Mutating an antibody Fv against a bacterial GTP-binding protein

An arginine on a helix of the target, a bacterial GTP-binding protein, stood out in the starting complex because aromatic rings from both antibody chains gathered around it. All structures and outcomes here were computed, and none was measured in an assay.

Target sequence: MHIDDHSLCNDFPQQRELILRLINGNEEFARIAEAYTRIDIEIHALEVDESPIGDDSMHQLKHQRSLLKDGLYERMMAAE

Starting Fv: VH: EVKLQESGPSLVKPSQTLSLTCSVTGDSIFSPYWSWIRQFPGNRLEYMGFVLSDGSTYYNPSLKSRISITRDTSKNQYYLDLNSVTTEDTAVYYCANRFYGYWGQGTTVTVSS VL: DIELTQSPATLSVTPGNSVSISCRASQSLLSYNGLQVLFWYQQKSHESPRLLIKYGSTLESGIPSRFSGSGSGTDFTLSINSVETEDLAVYFCQQAIRAPPTFGGGTKLEIK

Folding the sequences together gives this model.
């Protein structure tokens, strides 16, 4: 089971085949997909731990996740 | 390619503040945060905390009352301050970016009377 | 904090033979989206750690294929097939499913 398959395909279920093709054939797309997956897991790890991270820090991480997600989407649309 | 280099004093006296600098060169655009990690004699590794591009931080609760991590955006440098050190803070200190697997070379800090 | 227990602490092997290193977690490392959030690092003498394996089983780019990772939940294994003399190092597992990230105590691989 590939890490990028779970994280990104859950967000774009109708583009699963395109995502898998891009991850395997486009190095830049694969790097951004991994960065998105890592930050998504990290945000979850911080949220479920009950250890406080400042609201500003969590907002910054979620903003970065959103930027990565948007960049992936733009590249998916350009590849169709 | 990203390169990280730690610098600072190699000897600090007990009760003083340990201050280290991480200098980053190369592409940092895809890294949301920069971390400090230390390795004690006997190899045990401890995650210390991170700082984000806007200066926001996360600290390991075990260190929260003593640790400060800051950034100077104009110099692309990241700083660790650890207050009230004891001999138990003797370690090799690393800065790292886990997303890309980059670690600095490490800097050895000895806390001794 | 999640405790990671590595075994054995020290391992001696003749070049060409294979070894396995165990990492056991005090809680499951399976994320809500189905990933095993466990990483393996190699640290040679006087060097910083080097990432080998991501998410329990994914080989990092540039790492020789003789390294592999397996396991799920709380039990994970790093395997080195046909050990080479350059593999002399300490090996660490690391979890990132819960903050703070924590590391195993390390396994020293000696080459005979």

Numbering is sequential along each chain, not by an antibody scheme. Binder residues are marked VH or VL, and unmarked residues belong to the target. The arginine was R38, and the rings were VH F99, VL F39 and VL Y55. Each round began from the working design, the best one up to that point.

1. Judged against the starting design, VL A96→G + VL P101→K weakened predicted binding. In CDR-L3, the glycine grazed I41 and A45 as the alanine had, while the lysine made a salt bridge to E42 where the proline had made no lasting contact. However, VH L52 lost S57 and VH F99 lost I39. E42 was already paired with VH R98, so a second positive charge may have crowded it. The pair was dropped.

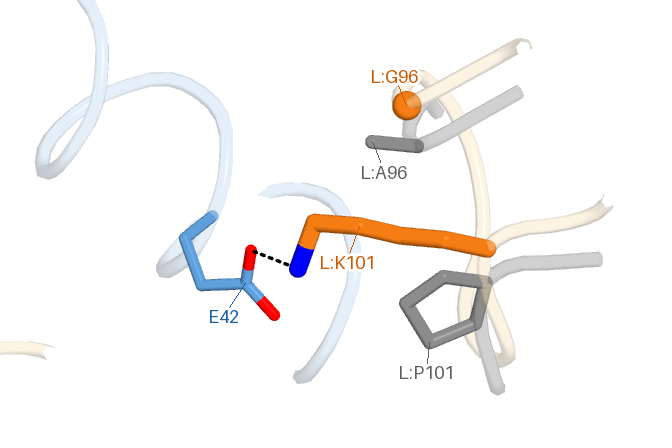
VL A96→G + VL P101→K near E42, with old side chains in gray, new ones in orange and target residues in blue. Each close-up shows one of several predicted models, with close polar atoms joined by dashes; the text follows the consensus of the predictions, so the two can differ.

2. The next entry, VH L52→G + VH R98→G, made little difference to predicted binding and was not kept. CDR-H2 gave up the leucine's contacts with S57, Q60 and L61, and CDR-H3 lost its E42 salt bridge and backbone hydrogen bond to R38. Neighbors may have compensated: VH Y33 hydrogen-bonded to E42, VH F50 met L61, and VH D54 gained a backbone hydrogen bond with Q60.

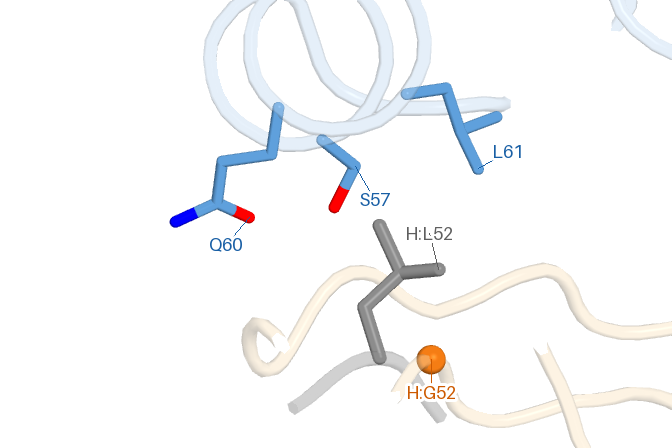
VH L52→G beside S57, Q60 and L61.

3. Introducing VH T57→D + VH F99→Q sharply lowered predicted affinity, and the complex could not be modelled reliably. The threonine had made a backbone hydrogen bond with S57, while the phenylalanine had lain against R38 and I39. Glutamine would plausibly cover that nonpolar surface poorly, though the new aspartate could also have contributed. The starting design stayed.

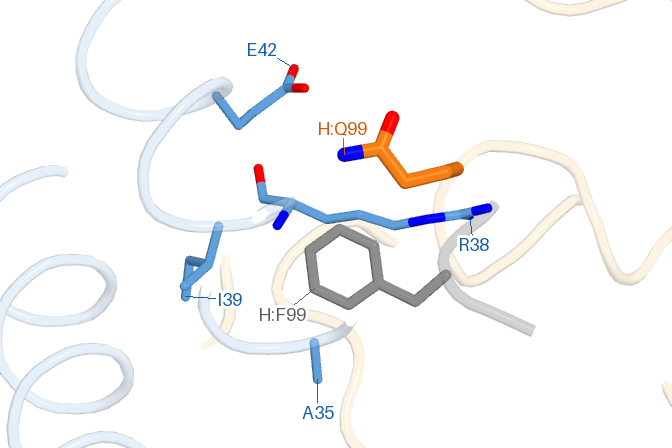
VH F99→Q laid onto the earlier pose, with A35, R38, I39 and E42.

4. With VH G101→D + VL I97→V in place, predicted binding was stronger, and this became the working design. Neither glycine nor aspartate at that CDR-H3 position held a steady target contact, and the CDR-L3 valine only brushed A45, as the isoleucine had. VL R98 even lost its contact with V48. The contacts did not explain the gain.

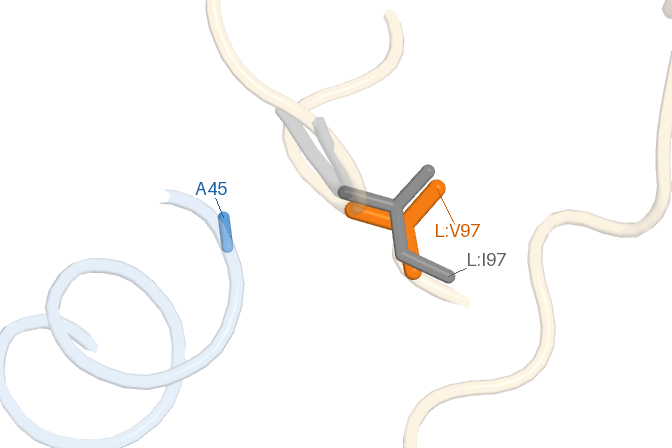
VL I97→V next to A45.

5. Compared with the working design, VH Y33→R + VL Y32→S greatly diminished predicted binding and was discarded. The CDR-H1 arginine traded the tyrosine's contact with L61 for a salt bridge to E42, and VH F99 lost A35. In CDR-L1, serine hydrogen-bonded to H44, replacing a tyrosine that had both rested against H44 and bonded to D40. The new polar contacts apparently could not make up for the missing rings.

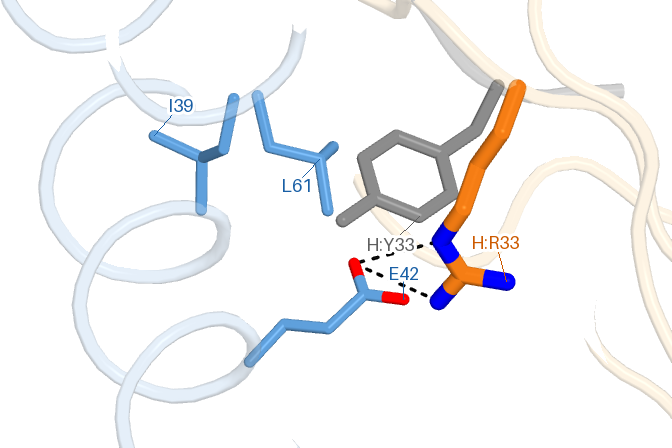
VH Y33→R among I39, E42 and L61.

6. VL N33→G + VL V97→L was a large predicted regression from the working design, with no dependable bound structure, and was left behind. The asparagine had hydrogen-bonded to S7, and the valine had just reached A45. Glycine may have loosened CDR-L1, or leucine may have fitted CDR-L3 badly, but this pairing could not separate the two.

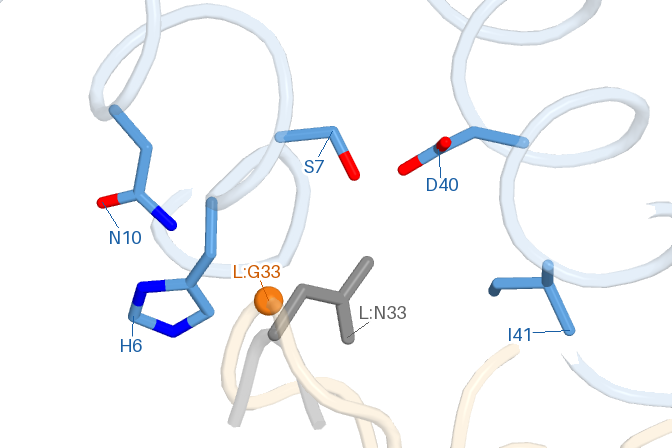
VL N33→G superimposed on the earlier pose, near H6, S7, N10, D40 and I41.

7. Introducing VH P32→A + VL F39→R cut predicted affinity severely, so neither was kept. The proline had only skimmed Q64, whereas the phenylalanine had sat against R38. An arginine facing another arginine suggests charge repulsion, although the variant's placement was too uncertain to confirm that.

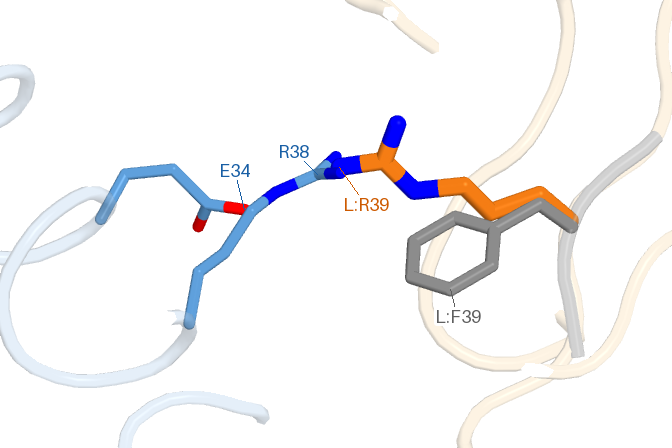
VL F39→R laid onto the earlier pose, facing E34 and R38.

8. With VH Y33→F + VL Y55→R in place, modelled binding was far weaker, no convincing complex emerged, and the working design stood. The VH mutation removed only a hydroxyl from a ring touching L61. The VL mutation replaced a CDR-L2 tyrosine that had leaned on E34 and hydrogen-bonded to it. Arginine might seem a natural partner for E34, but it would also sit near the positive R38.

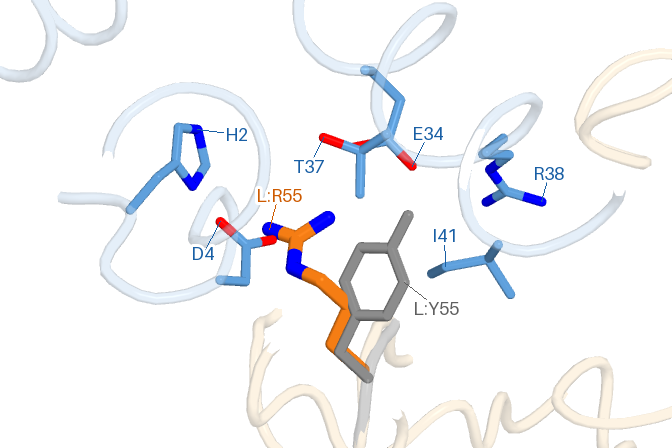
VL Y55→R overlaid on the earlier pose, with H2, D4, E34, T37, R38 and I41.

9. Judged against the working design, VH F99→E + VL V37→W gave much poorer predicted binding and was rejected. The phenylalanine had covered A35, R38 and I39, and the valine had fitted against I41. Burying a carboxylate is costly, and tryptophan may have been too bulky. Without a trustworthy structure of the variant, both remained inferences.

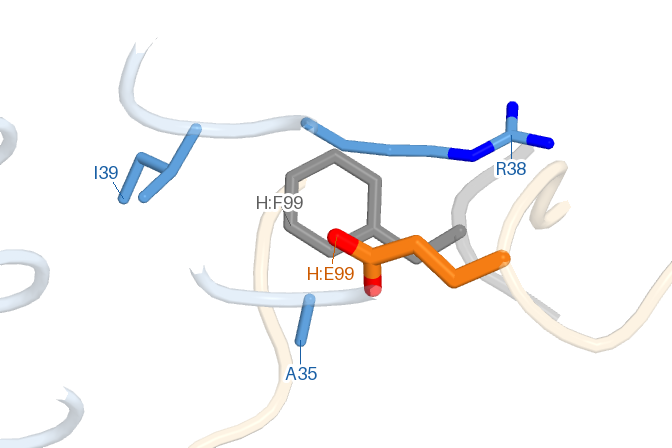
VH F99→E placed on the earlier pose, against A35, R38 and I39.

10. The entry VL Y32→E + VL A99→L was a predicted step backward and was not carried on. Leucine kept the alanine's contact with L46 and added a backbone hydrogen bond with D49. Glutamate lost the tyrosine's bond to D40, which may have repelled it, and only grazed H44 and V48. VL gained contacts with E34, T37 and V48 while CDR-H2 lost contacts with L46, S57 and Q60, suggesting that the Fv had shifted.

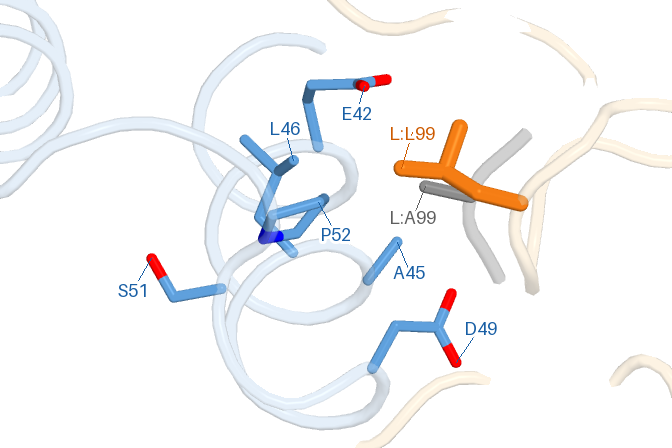
VL A99→L with E42, A45, L46, D49, S51 and P52.

11. Putting VL Y32→N + VL N33→A into the binder lowered its computed affinity steeply, and the pair was dropped. The new asparagine touched and hydrogen-bonded to H44 but made no bond to D40. The alanine had a backbone hydrogen bond with H6 in place of the earlier bond to S7, and VL Y55 lost its packing against E34. Shorter side chains seemed unable to reproduce the hold of the original CDR-L1.

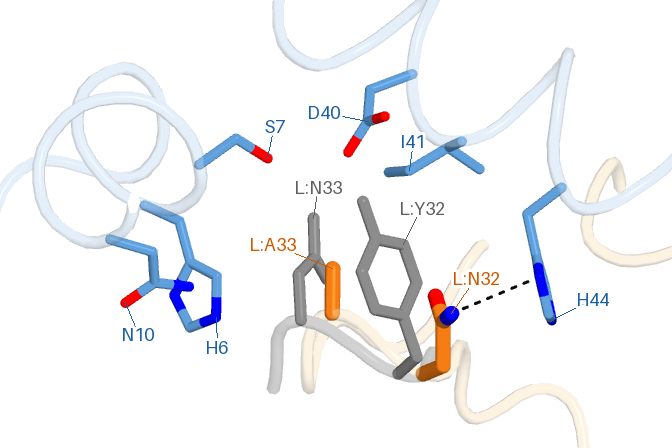
VL Y32→N + VL N33→A near H6, S7, N10, D40, I41 and H44.

12. With VH R98→L + VL P101→K in place, predicted binding was stronger, and both joined the working design. Leucine preserved the backbone hydrogen bond to R38, while the lysine took over the arginine's salt bridge to E42. VH Y33 also gained a hydrogen bond to E42, and VH P32 settled against Q64. The same lysine had been in a losing pair in round 1, with the arginine still present. E42 may therefore favor a single positive partner, although that round also changed VL A96.

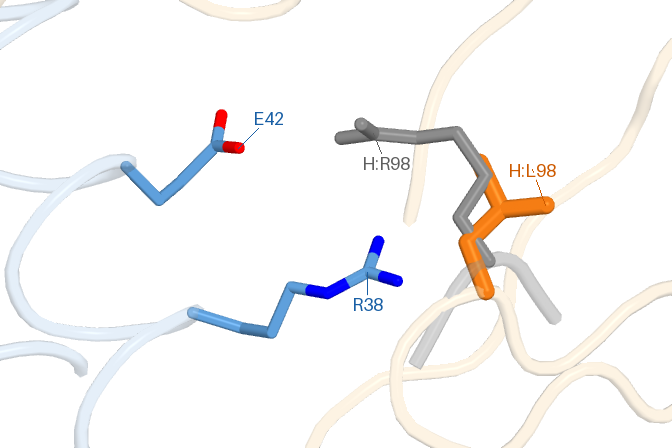
VH R98→L beside R38 and E42.

13. Relative to the new working design, VH L52→H + VL K54→G greatly reduced predicted binding and was set aside. Histidine kept the L61 contact and exchanged Q60 for a hydrogen bond to Q64, while glycine erased a framework salt bridge to E34. VH S56 and VH F99 gained hydrogen bonds, but VH Y33 lost its bond to E42, VH Y58 lost I53, and VH P32 lost Q64. Either the missing charge pair or this rearrangement could have been responsible.

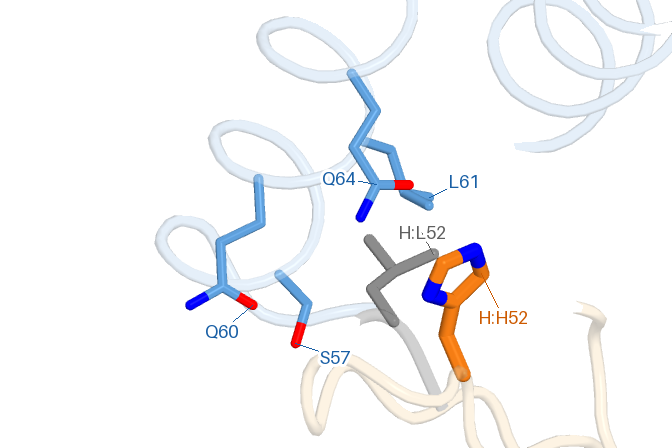
VH L52→H with S57, Q60, L61 and Q64.

14. VH F30→T + VH Y33→N was a predicted improvement on the working design and was carried forward. The phenylalanine had no lasting contact by this stage, and threonine just brushed Q64. Asparagine kept the hydrogen bond to E42 without the tyrosine's packing, and a salt bridge appeared between VH D27 and R31. Smaller side chains may have let CDR-H1 settle more favorably, though neither mutation was tested alone.

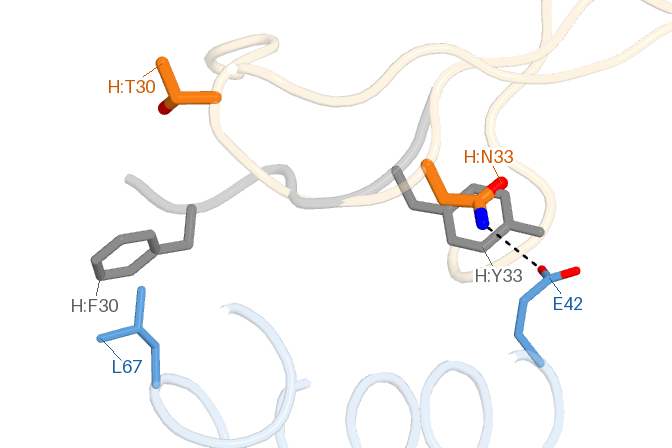
VH F30→T + VH Y33→N shown with E42 and L67.

15. Introducing VL Y55→K + VL A99→F lowered predicted affinity, so the working design stayed. Lysine formed salt bridges with D5 and E34 but gave up the tyrosine's packing along E34, T37 and I41. Phenylalanine spread from L46 onto E42 and A45 and made a backbone hydrogen bond with D49. Meanwhile, VH D27 lost R31 and VH P61 lost P52. The added contacts apparently counted for less than those they displaced.

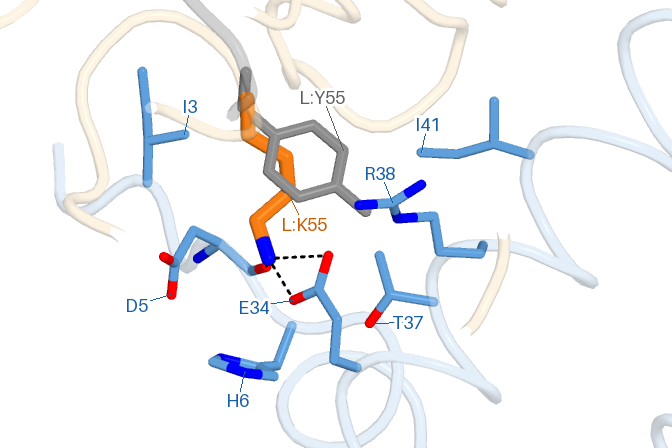
VL Y55→K among I3, D5, H6, E34, T37, R38 and I41.

16. With VH Y58→F + VL R98→L in place, predicted binding was about the same, and the pair was not adopted. Phenylalanine retained L46 and I53 and added P52, suggesting that the ring mattered more than the hydroxyl. Leucine gave up the arginine's salt bridge to D49 and only skimmed A45 and V48. New contacts from VH F50 to L46 and between the backbones of VL A99 and A45 may have offset that loss.

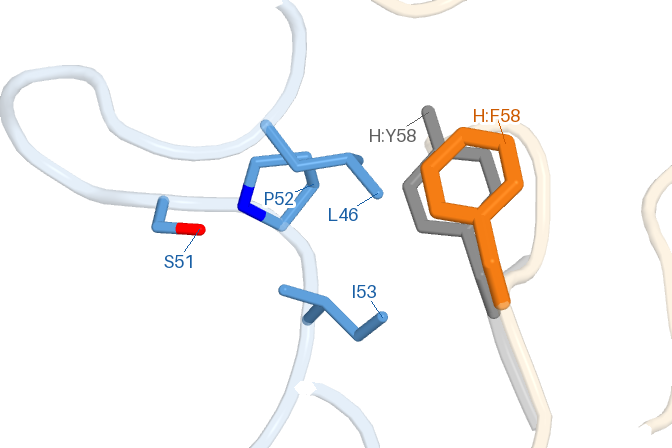
VH Y58→F against L46, S51, P52 and I53.

17. Judged against the working design, VH N33→E + VH Y100→N left predicted binding essentially unchanged and was not kept. Glutamate replaced the hydrogen bond to E42 with a nearby like charge. In CDR-H3, asparagine only grazed R31, where tyrosine had covered R31 and A35. VH D27 and VH Y102 also lost their bonds to R31, and VH P32 lost I39. The contacts did not explain why this cost so little.

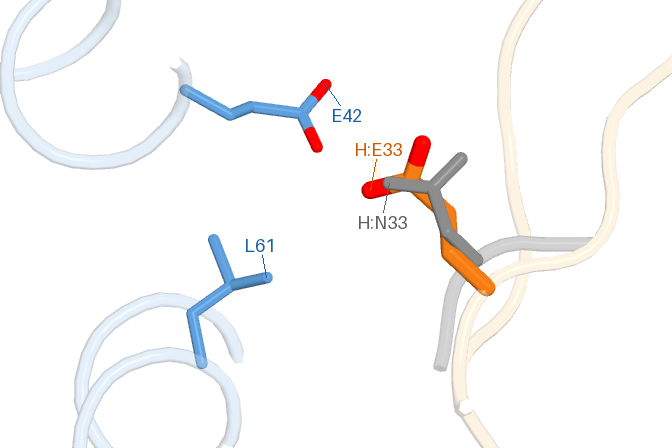
VH N33→E near E42 and L61.

18. The entry VH L98→G + VL V37→F fell far below the working design in predicted binding and was discarded. Glycine lost the backbone hydrogen bond to R38, while phenylalanine touched I41 as valine had. CDR-H1 lost its contacts with R31, I39 and E42. Glycine at this VH position had been tolerated in round 2, which casts suspicion on the bulkier VL residue, although the surrounding sequence had since changed.

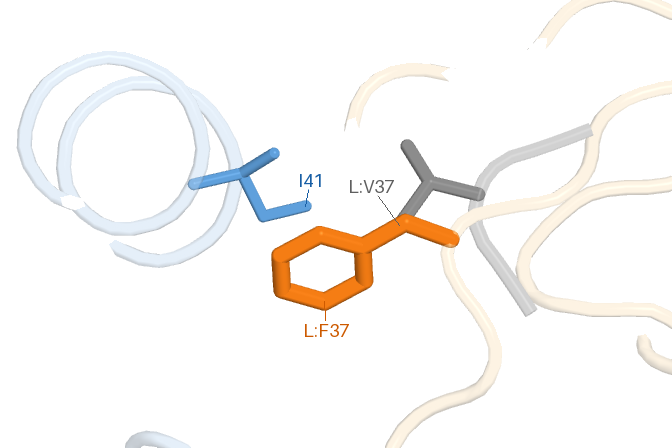
VL V37→F next to I41.

The best design overall came from round 14 and was predicted to bind far better than the start. It carried VH F30→T + VH Y33→N + VH R98→L + VH G101→D + VL I97→V + VL P101→K.

Final Fv: VH: EVKLQESGPSLVKPSQTLSLTCSVTGDSITSPNWSWIRQFPGNRLEYMGFVLSDGSTYYNPSLKSRISITRDTSKNQYYLDLNSVTTEDTAVYYCANLFYDYWGQGTTVTVSS VL: DIELTQSPATLSVTPGNSVSISCRASQSLLSYNGLQVLFWYQQKSHESPRLLIKYGSTLESGIPSRFSGSGSGTDFTLSINSVETEDLAVYFCQQAVRAPKTFGGGTKLEIK

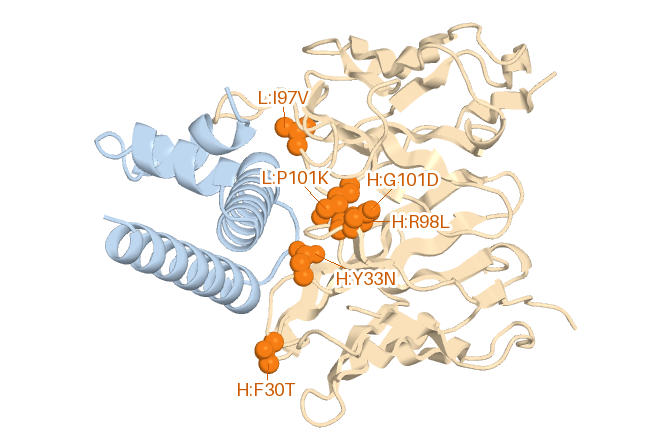
The whole final complex, with the target in pale blue, the binder in pale orange and side chains that differ from the start as orange spheres.

Because mutations always came in pairs, what this target wants at any single position is an inference. The predictions favor aromatic cover along the helix from E34 to I41, supplied by VH F99, VL F39 and VL Y55, with a small hydrophobe such as VL V37 against I41. Beside that core, they favor VL Y32 spanning D40 and H44, VL N33 hydrogen-bonding to S7, and the positive VL K54 opposite E34.

At E42, the preferred arrangement was a single positive partner, VL K101, with the neutral VH L98 keeping the backbone bond to R38. The small polar pair VH T30 and VH N33 suited CDR-H1, although the hydrogen bond to E42 and the links to R31 appeared dispensable. Either tyrosine or phenylalanine served at VH position 58 over L46 and I53.

The predictions argue against replacing the core rings with charged or small polar residues, shortening the CDR-L1 side chains that reach D40 and S7, or adding bulk at VL V37 or VL A99. A new salt bridge alone was a poor guide, since several variants gained one, lost packing, and were predicted to bind more weakly.